The binder covers a mostly helical surface of the HPt domain-containing protein from Candidatus Phycosocius bacilliformis. Two stretches of the target chain, each running between helix and loop, form a patch that includes a tyrosine, several glutamates and some aliphatic side chains.

Target sequence: MMRLDITKPDLSTLKSTYLSSLAVDQDRITGLLSELTYGLAEPRTYKELHRIAHAQAGNAATFGFERLGDAARTINQRLNQAHELSAELEAEVIAWLGELQQICRSYR

Starting nanobody: QVQLVESGGGSVQAGGSLRLSCAASGQTSSIYAYGWFRQAPGKEREGVAALDLDEGSTYYADSVKGRFTVSLDNAKNTVYLQMNSLKPEDTALYYCAAVPRRNRGGSLRRAAGYWGQGTQVTVSA

Predicted structure:
Amino acid sequence: MMRLDITKPDLSTLKSTYLSSLAVDQDRITGLLSELTYGLAEPRTYKELHRIAHAQAGNAATFGFERLGDAARTINQRLNQAHELSAELEAEVIAWLGELQQICRSYR
Amino acid sequence: QVQLVESGGGSVQAGGSLRLSCAASGQTSSIYAYGWFRQAPGKEREGVAALDLDEGSTYYADSVKGRFTVSLDNAKNTVYLQMNSLKPEDTALYYCAAVPRRNRGGSLRRAAGYWGQGTQVTVSA
């Protein structure tokens, strides 16, 4: 059986890698948050939200941010199934984006 | 209860200006945010501008940035939307919305507890 992972980075290295990748999206996360919060979302808002949710669903848990990754997976699955956000999902997305933004600000 | 009454709509040629008013009455102290929305025939309602009273911040749709300004006159409990450099694409029914603090946490569009009846803006080429 082929080994899937010969060398694993420690938790500190995983966290640092995730934070660096998240910082690339920092401005976009801030923009998405305000567009959704203040009712200014456009079709491109949802496309970009979907891209970020998809990336985070694949990455956040791997890098030690399991709860954020679980939220991203739920959001990504619901976006695949629906064109619009329900009121409940919208509130969850706003909270999730707020947490991502806070992480970006805390570990710059 | 809060009541919102919009006024100031009308017809104007492209390049012109209009100022919309949203007079708020009732228990307005419970409101933390106001928003302006618009709906053109055959289109979905879209957000135009927002004012967050707790943060003291304003937000605008990309299509109106630099042309529209939202503000509040606290003494009159009246929210204004100053619309400059108007384009035919700005033609729509414009609505004022207010969000009570108990609804904080969702988007302004969905969390708004109070809506006005709308005022028509028509911009001719």

All structures and outcomes here come from computation, not from measurement. Residues are numbered sequentially along each chain, without an antibody numbering scheme.

At the start, the binder's CDR2 residues A50, D52 and Y59 gather around target Y38. Its CDR3 residues S107 to R110 reach from target T37 and G39 across to target E90, and its framework D62 forms a salt bridge with target R44. Each variant is built from and compared with the template, the best design so far.

How does the binder fare with L108S and R110N together in CDR3?

Prediction: It comes out far behind, and the template stays. Binder L108 lies against target Y38 and shares a backbone hydrogen bond with target T37. Binder R110 forms a salt bridge with target E90, touches target A87 and hydrogen-bonds to the backbone of target L85. The variant has no reliable pose. Short, neutral polar side chains probably cannot supply the same packing and charge, though neither substitution can be blamed alone.

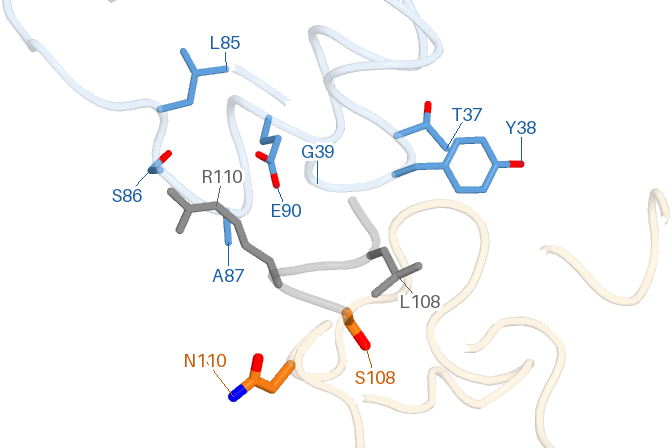
L108S and R110N are laid onto the template's pose near target T37, Y38 and E90, with old side chains gray, new ones orange and target residues blue. Each close-up shows one of several predicted models, with close polar atoms joined by dashes; a bond that most other predictions lack is treated as absent in the text.

What does S107R do in CDR3?

Prediction: The variant falls far behind. Binder S107 rests against target E90 and hydrogen-bonds to it, whereas the arginine variant cannot be placed with confidence. Arginine could in principle pair with a glutamate, so its length is a likelier problem than its charge.

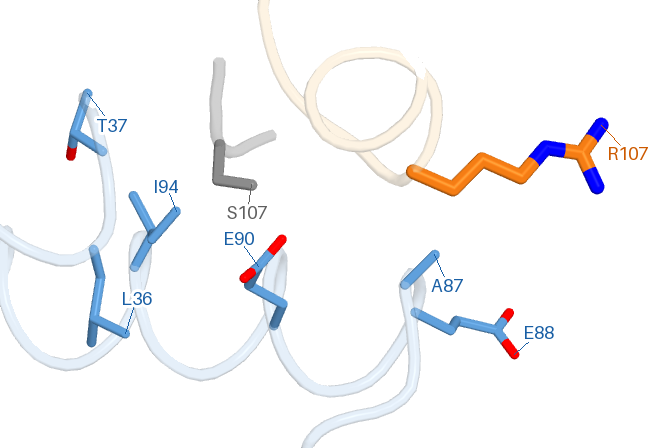
S107R is laid onto the template's pose beside target T37, E90 and I94.

What follows from G105A and G106S, also in CDR3?

Prediction: The variant comes out about level and is not kept. Binder G105 only grazes target A91 and I94, and binder G106 grazes target T37 and I94. Neither replacement makes a lasting contact, while binder D62 now sits near the like-charged target E35. Small side chains appear to be tolerated here.

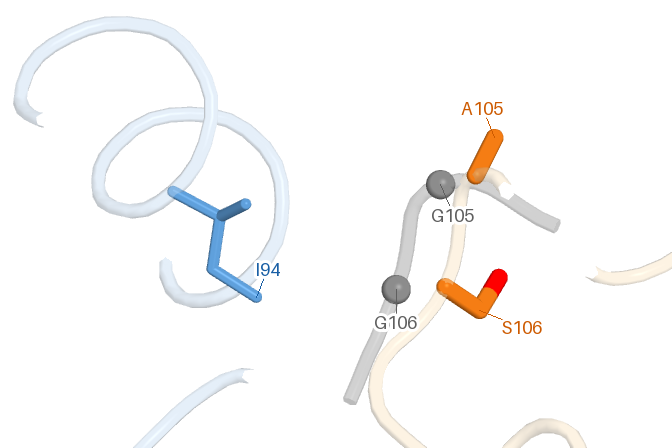
G105A and G106S are shown with target I94.

How does S107D compare with the template?

Prediction: It lands far behind. The serine's hydrogen bond to target E90 gives way to an uncertain pose. Aspartate adds both size and negative charge next to that glutamate, and either could be responsible.

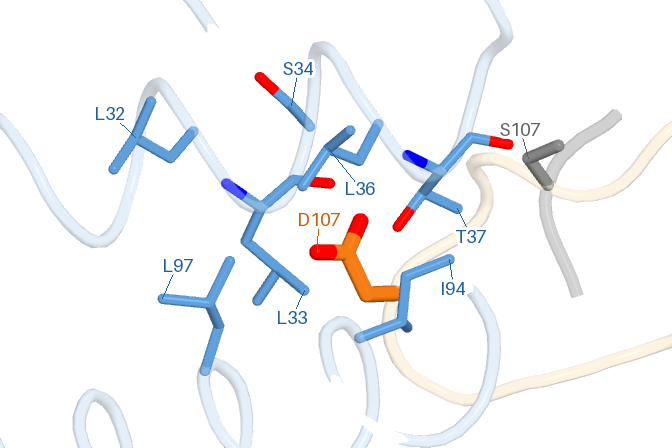
S107D is overlaid on the template's pose near target L36, T37 and I94.

What happens with D52R in CDR2?

Prediction: This variant comes out far behind. Binder D52 both touches target Y38 and hydrogen-bonds to it, but with arginine no dependable pose emerges. A short carboxylate can accept a hydrogen bond from a tyrosine hydroxyl, a role that a long, positive donor is unlikely to fill.

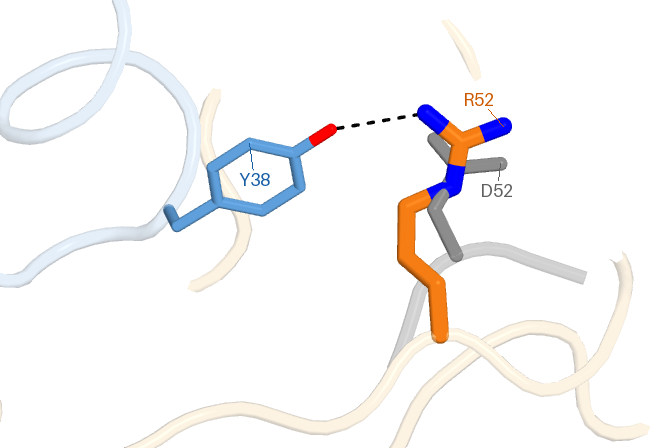
D52R is shown beside target Y38.

Where does Y59W, another CDR2 substitution, leave the design?

Prediction: It ends up far behind. Binder Y59 lies against target S34 and Y38, and the tryptophan variant has no trustworthy placement. Both side chains are aromatic, which suggests that the larger double ring fits this space poorly.

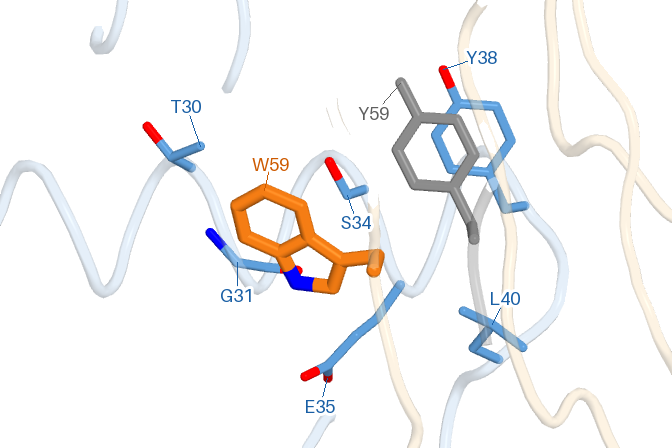
Y59W is shown among target S34, E35, Y38 and L40.

What is the effect of combining G105Y and L108K?

Prediction: The pair falls far behind. Binder G105 has only a glancing contact to lose, but binder L108 engages target T37 and Y38. The new pose is uncertain. Tyrosine may crowd the loop, or lysine may put a charge where nonpolar packing is preferred; this variant cannot separate the two.

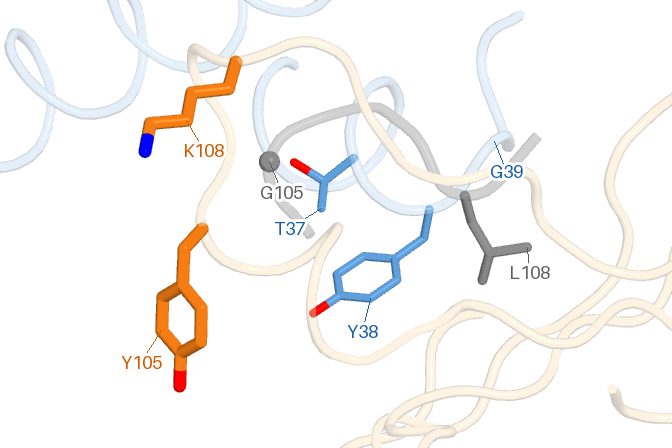
G105Y and L108K are laid onto the template's pose near target T37, Y38 and G39.

How does E55M in CDR2 fare?

Prediction: It is roughly even with the template, which is retained. Binder E55 just brushes target Y38, and methionine finds no steady contact. The position seems too peripheral for this exchange of charge for hydrophobicity to matter.

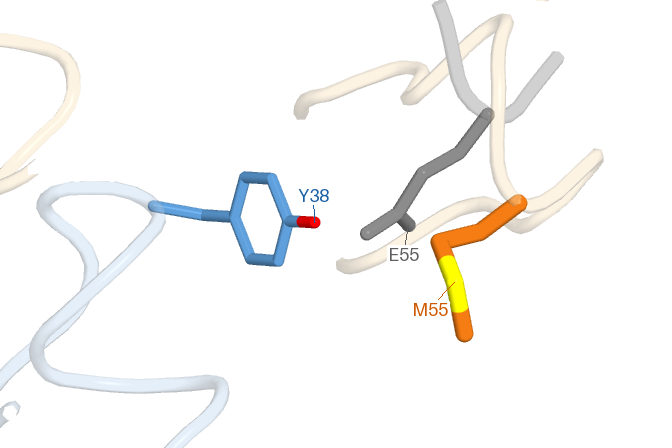
E55M is shown with target Y38.

What does the binder make of S107I?

Prediction: The variant comes out behind. Isoleucine lacks the hydroxyl with which serine can bond to target E90, and the pose becomes unreliable. Lost polarity and added branching are both plausible causes.

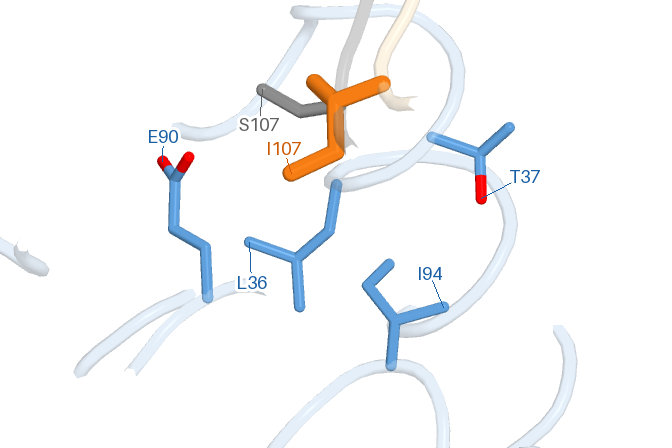
S107I is shown near target L36, T37, E90 and I94.

What comes of A112Y, further along CDR3?

Prediction: It comes out ahead and becomes the template. Binder A112 has no steady contact, whereas tyrosine hydrogen-bonds to the backbone of target Y38. Its longer reach probably accounts for the gain. The binder framework also shifts: its A61 now touches target E42, while its E46 and D62 sit near the like charges of target E42 and E35, respectively.

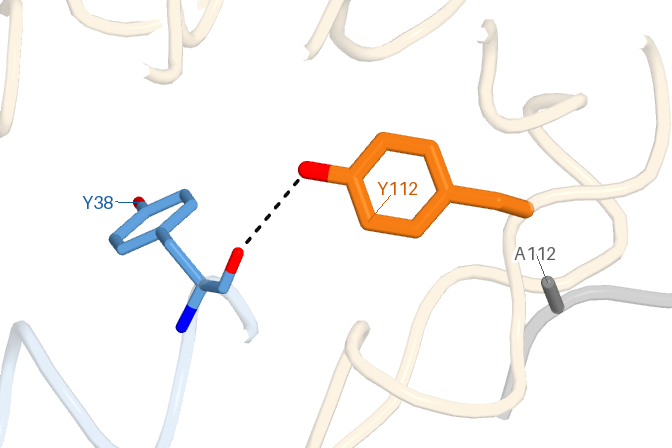
A112Y is shown beside target Y38.

With A112Y in place, how do Y59F and S107T perform together?

Prediction: They come out far behind and are dropped. In the template, binder Y59 meets target S34 and Y38, and binder S107 bonds to target E90. The variant loses a hydroxyl at the first position and gains a methyl at the second. It yields no secure pose, so contacts cannot show which change matters.

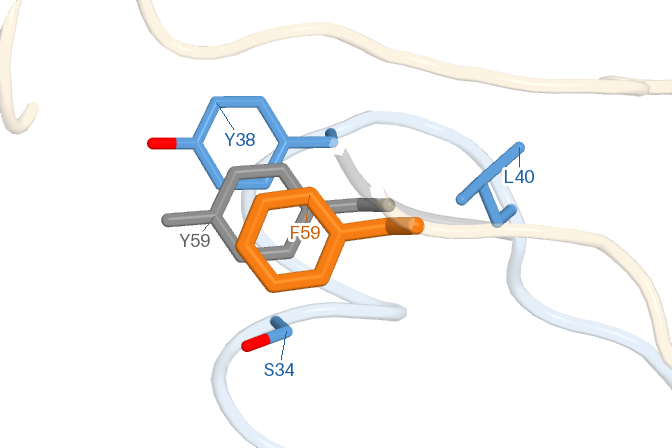
The Y59F substitution of this pair is shown with target S34, Y38 and L40.

What happens when D52L is paired with S107L?

Prediction: The variant trails far behind. Binder L52 still touches target Y38, and binder L107 lies against target E90 and I94, but the hydrogen bonds of the old side chains are gone. Binder A50 loses target Y38, and binder Y59 leaves target S34 while gaining a hydrogen bond to target Y38. Binder R109 gains a hydrogen bond to target Y46, and binder D62 moves away from target E42. Nonpolar packing seems a poor replacement for the original polar contacts, although each leucine's share is unknown.

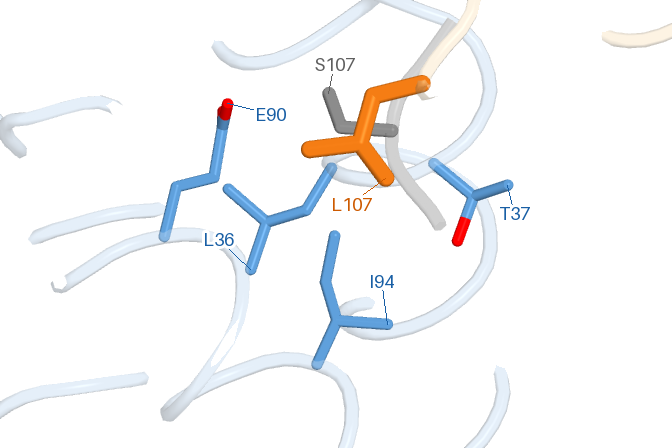
The S107L substitution of this pair is shown with target L36, T37, E90 and I94.

How does S107T fare by itself?

Prediction: It falls far behind. Where serine bonds to target E90, threonine leaves the binder without a convincing pose. Since the hydroxyl remains, the extra methyl is the likely difficulty. This substitution alone could account for the loss when it accompanies Y59F.

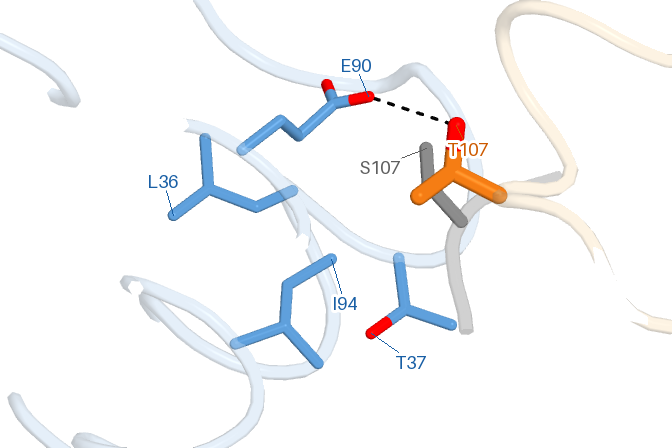
S107T is shown among target L36, T37, E90 and I94.

What results from Y59F together with G105S?

Prediction: The variant comes out ahead, and both substitutions join the template. Binder F59 covers target S34 and Y38 as tyrosine does, so that packing does not need the hydroxyl. Binder position 105 has no stable contact before or after. These contacts do not explain the gain, and neither substitution can take sole credit.

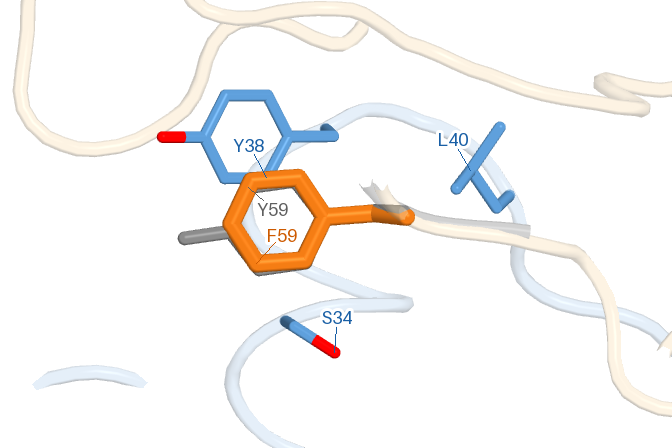
Y59F from this variant is shown beside target S34, Y38 and L40.

What does A33V do in CDR1?

Prediction: It moves the design ahead and is carried forward. Binder A33 makes no lasting contact, but valine reaches target Y38. Its added methyl groups probably extend the nonpolar surface that already surrounds the ring.

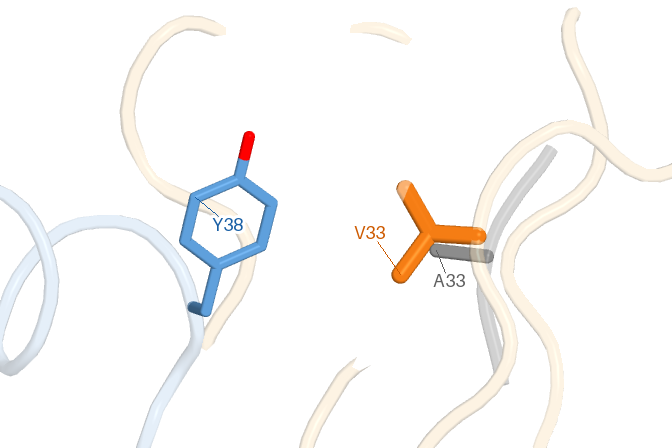
A33V is shown beside target Y38.

How does S107T compare on the template that now includes V33, F59 and S105?

Prediction: It comes out behind, so serine stays. Binder T107 keeps the hydrogen bond to target E90 and adds packing against target E90 and I94. However, binder R109 loses its hydrogen bond to the backbone of target L85. The branch may displace the loop enough to cost more than the new packing returns.

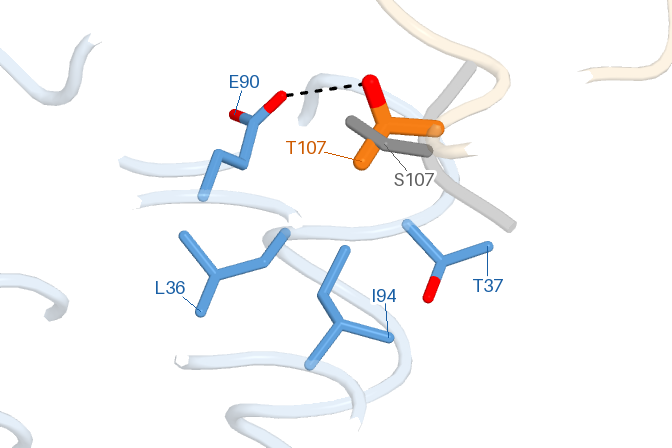
S107T on this template is shown with target L36, T37, E90 and I94.

What if G106L accompanies S107T?

Prediction: The pair comes out far behind. Binder G106 skims target T37 and I94, but leucine holds no steady contact, and binder T107 touches target I94 without bonding to target E90. Binder L108 gains packing and a backbone hydrogen bond with target L36. Around target E42, binder D62 gains a backbone hydrogen bond as binder S63 loses one, and binder A61 and E46 draw away. The added bulk appears to reseat the binder less favorably.

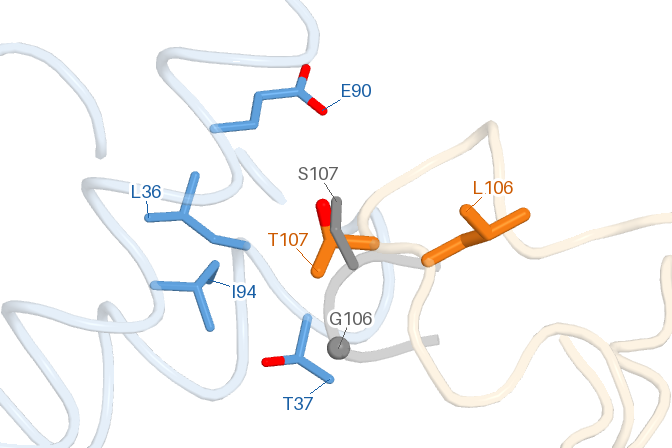
G106L and S107T are shown near target L36, T37, E90 and I94.

Where does G106L stand on its own?

Prediction: It stands far behind and is not kept. Leucine again replaces a glancing contact with no steady one. Binder K65 loses a salt bridge with target E35, and binder R109 no longer rests on target G39. Serine is tolerated here alongside G105A, so leucine's size may be what disturbs the loop and shifts these other contacts.

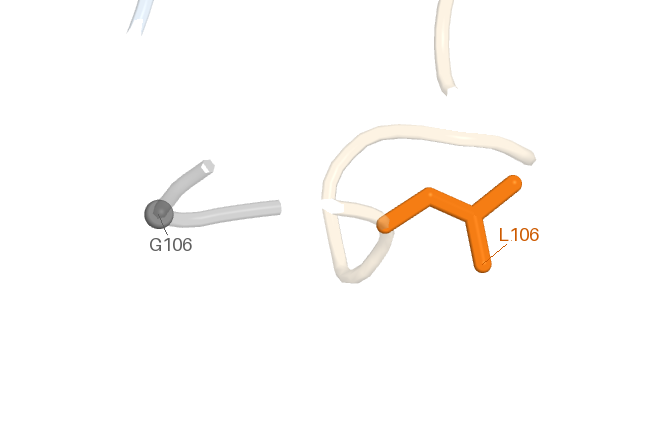
G106L is shown with the template laid onto the variant's pose and no target residue close enough to draw.

The best design carries A33V, Y59F, G105S and A112Y, and it comes out far ahead of the starting nanobody in the prediction, with a confidently modelled interface.

Final sequence: QVQLVESGGGSVQAGGSLRLSCAASGQTSSIYVYGWFRQAPGKEREGVAALDLDEGSTFYADSVKGRFTVSLDNAKNTVYLQMNSLKPEDTALYYCAAVPRRNRSGSLRRAYGYWGQGTQVTVSA

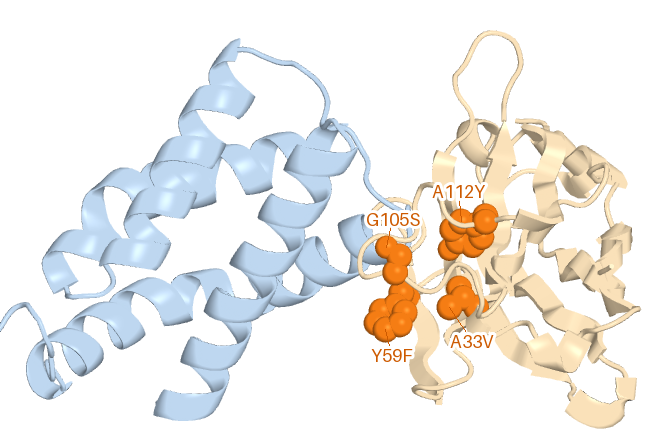
The whole final complex shows the target in pale blue and the binder in pale orange, with side chains that differ from the start as orange spheres.

The predictions favor a binder that closely surrounds target Y38. Binder V33, A50, F59 and L108 supply nonpolar packing, binder D52 supplies a short hydrogen-bonding side chain, and binder Y112 is long enough to bond to that residue's backbone. Added size pays at binder positions 33 and 112, where alanine makes no steady contact.

At target E90, they favor a small hydroxyl, binder S107, with binder R109 and R110 forming salt bridges and also bonding to the backbone of target L85. The framework adds support that is not tested by substitution: binder A61 and S63 meet target E42, while binder D62 and K65 pair with target R44 and E35, respectively.

The predictions argue against enlarging binder S107, even to threonine, and against arginine at binder position 52, tryptophan at 59 or leucine at 106. Binder L108 and R110 are best retained, though that evidence comes only from paired substitutions. Binder position 55 tolerates methionine, and positions 105 and 106 appear to accept change while their side chains stay small.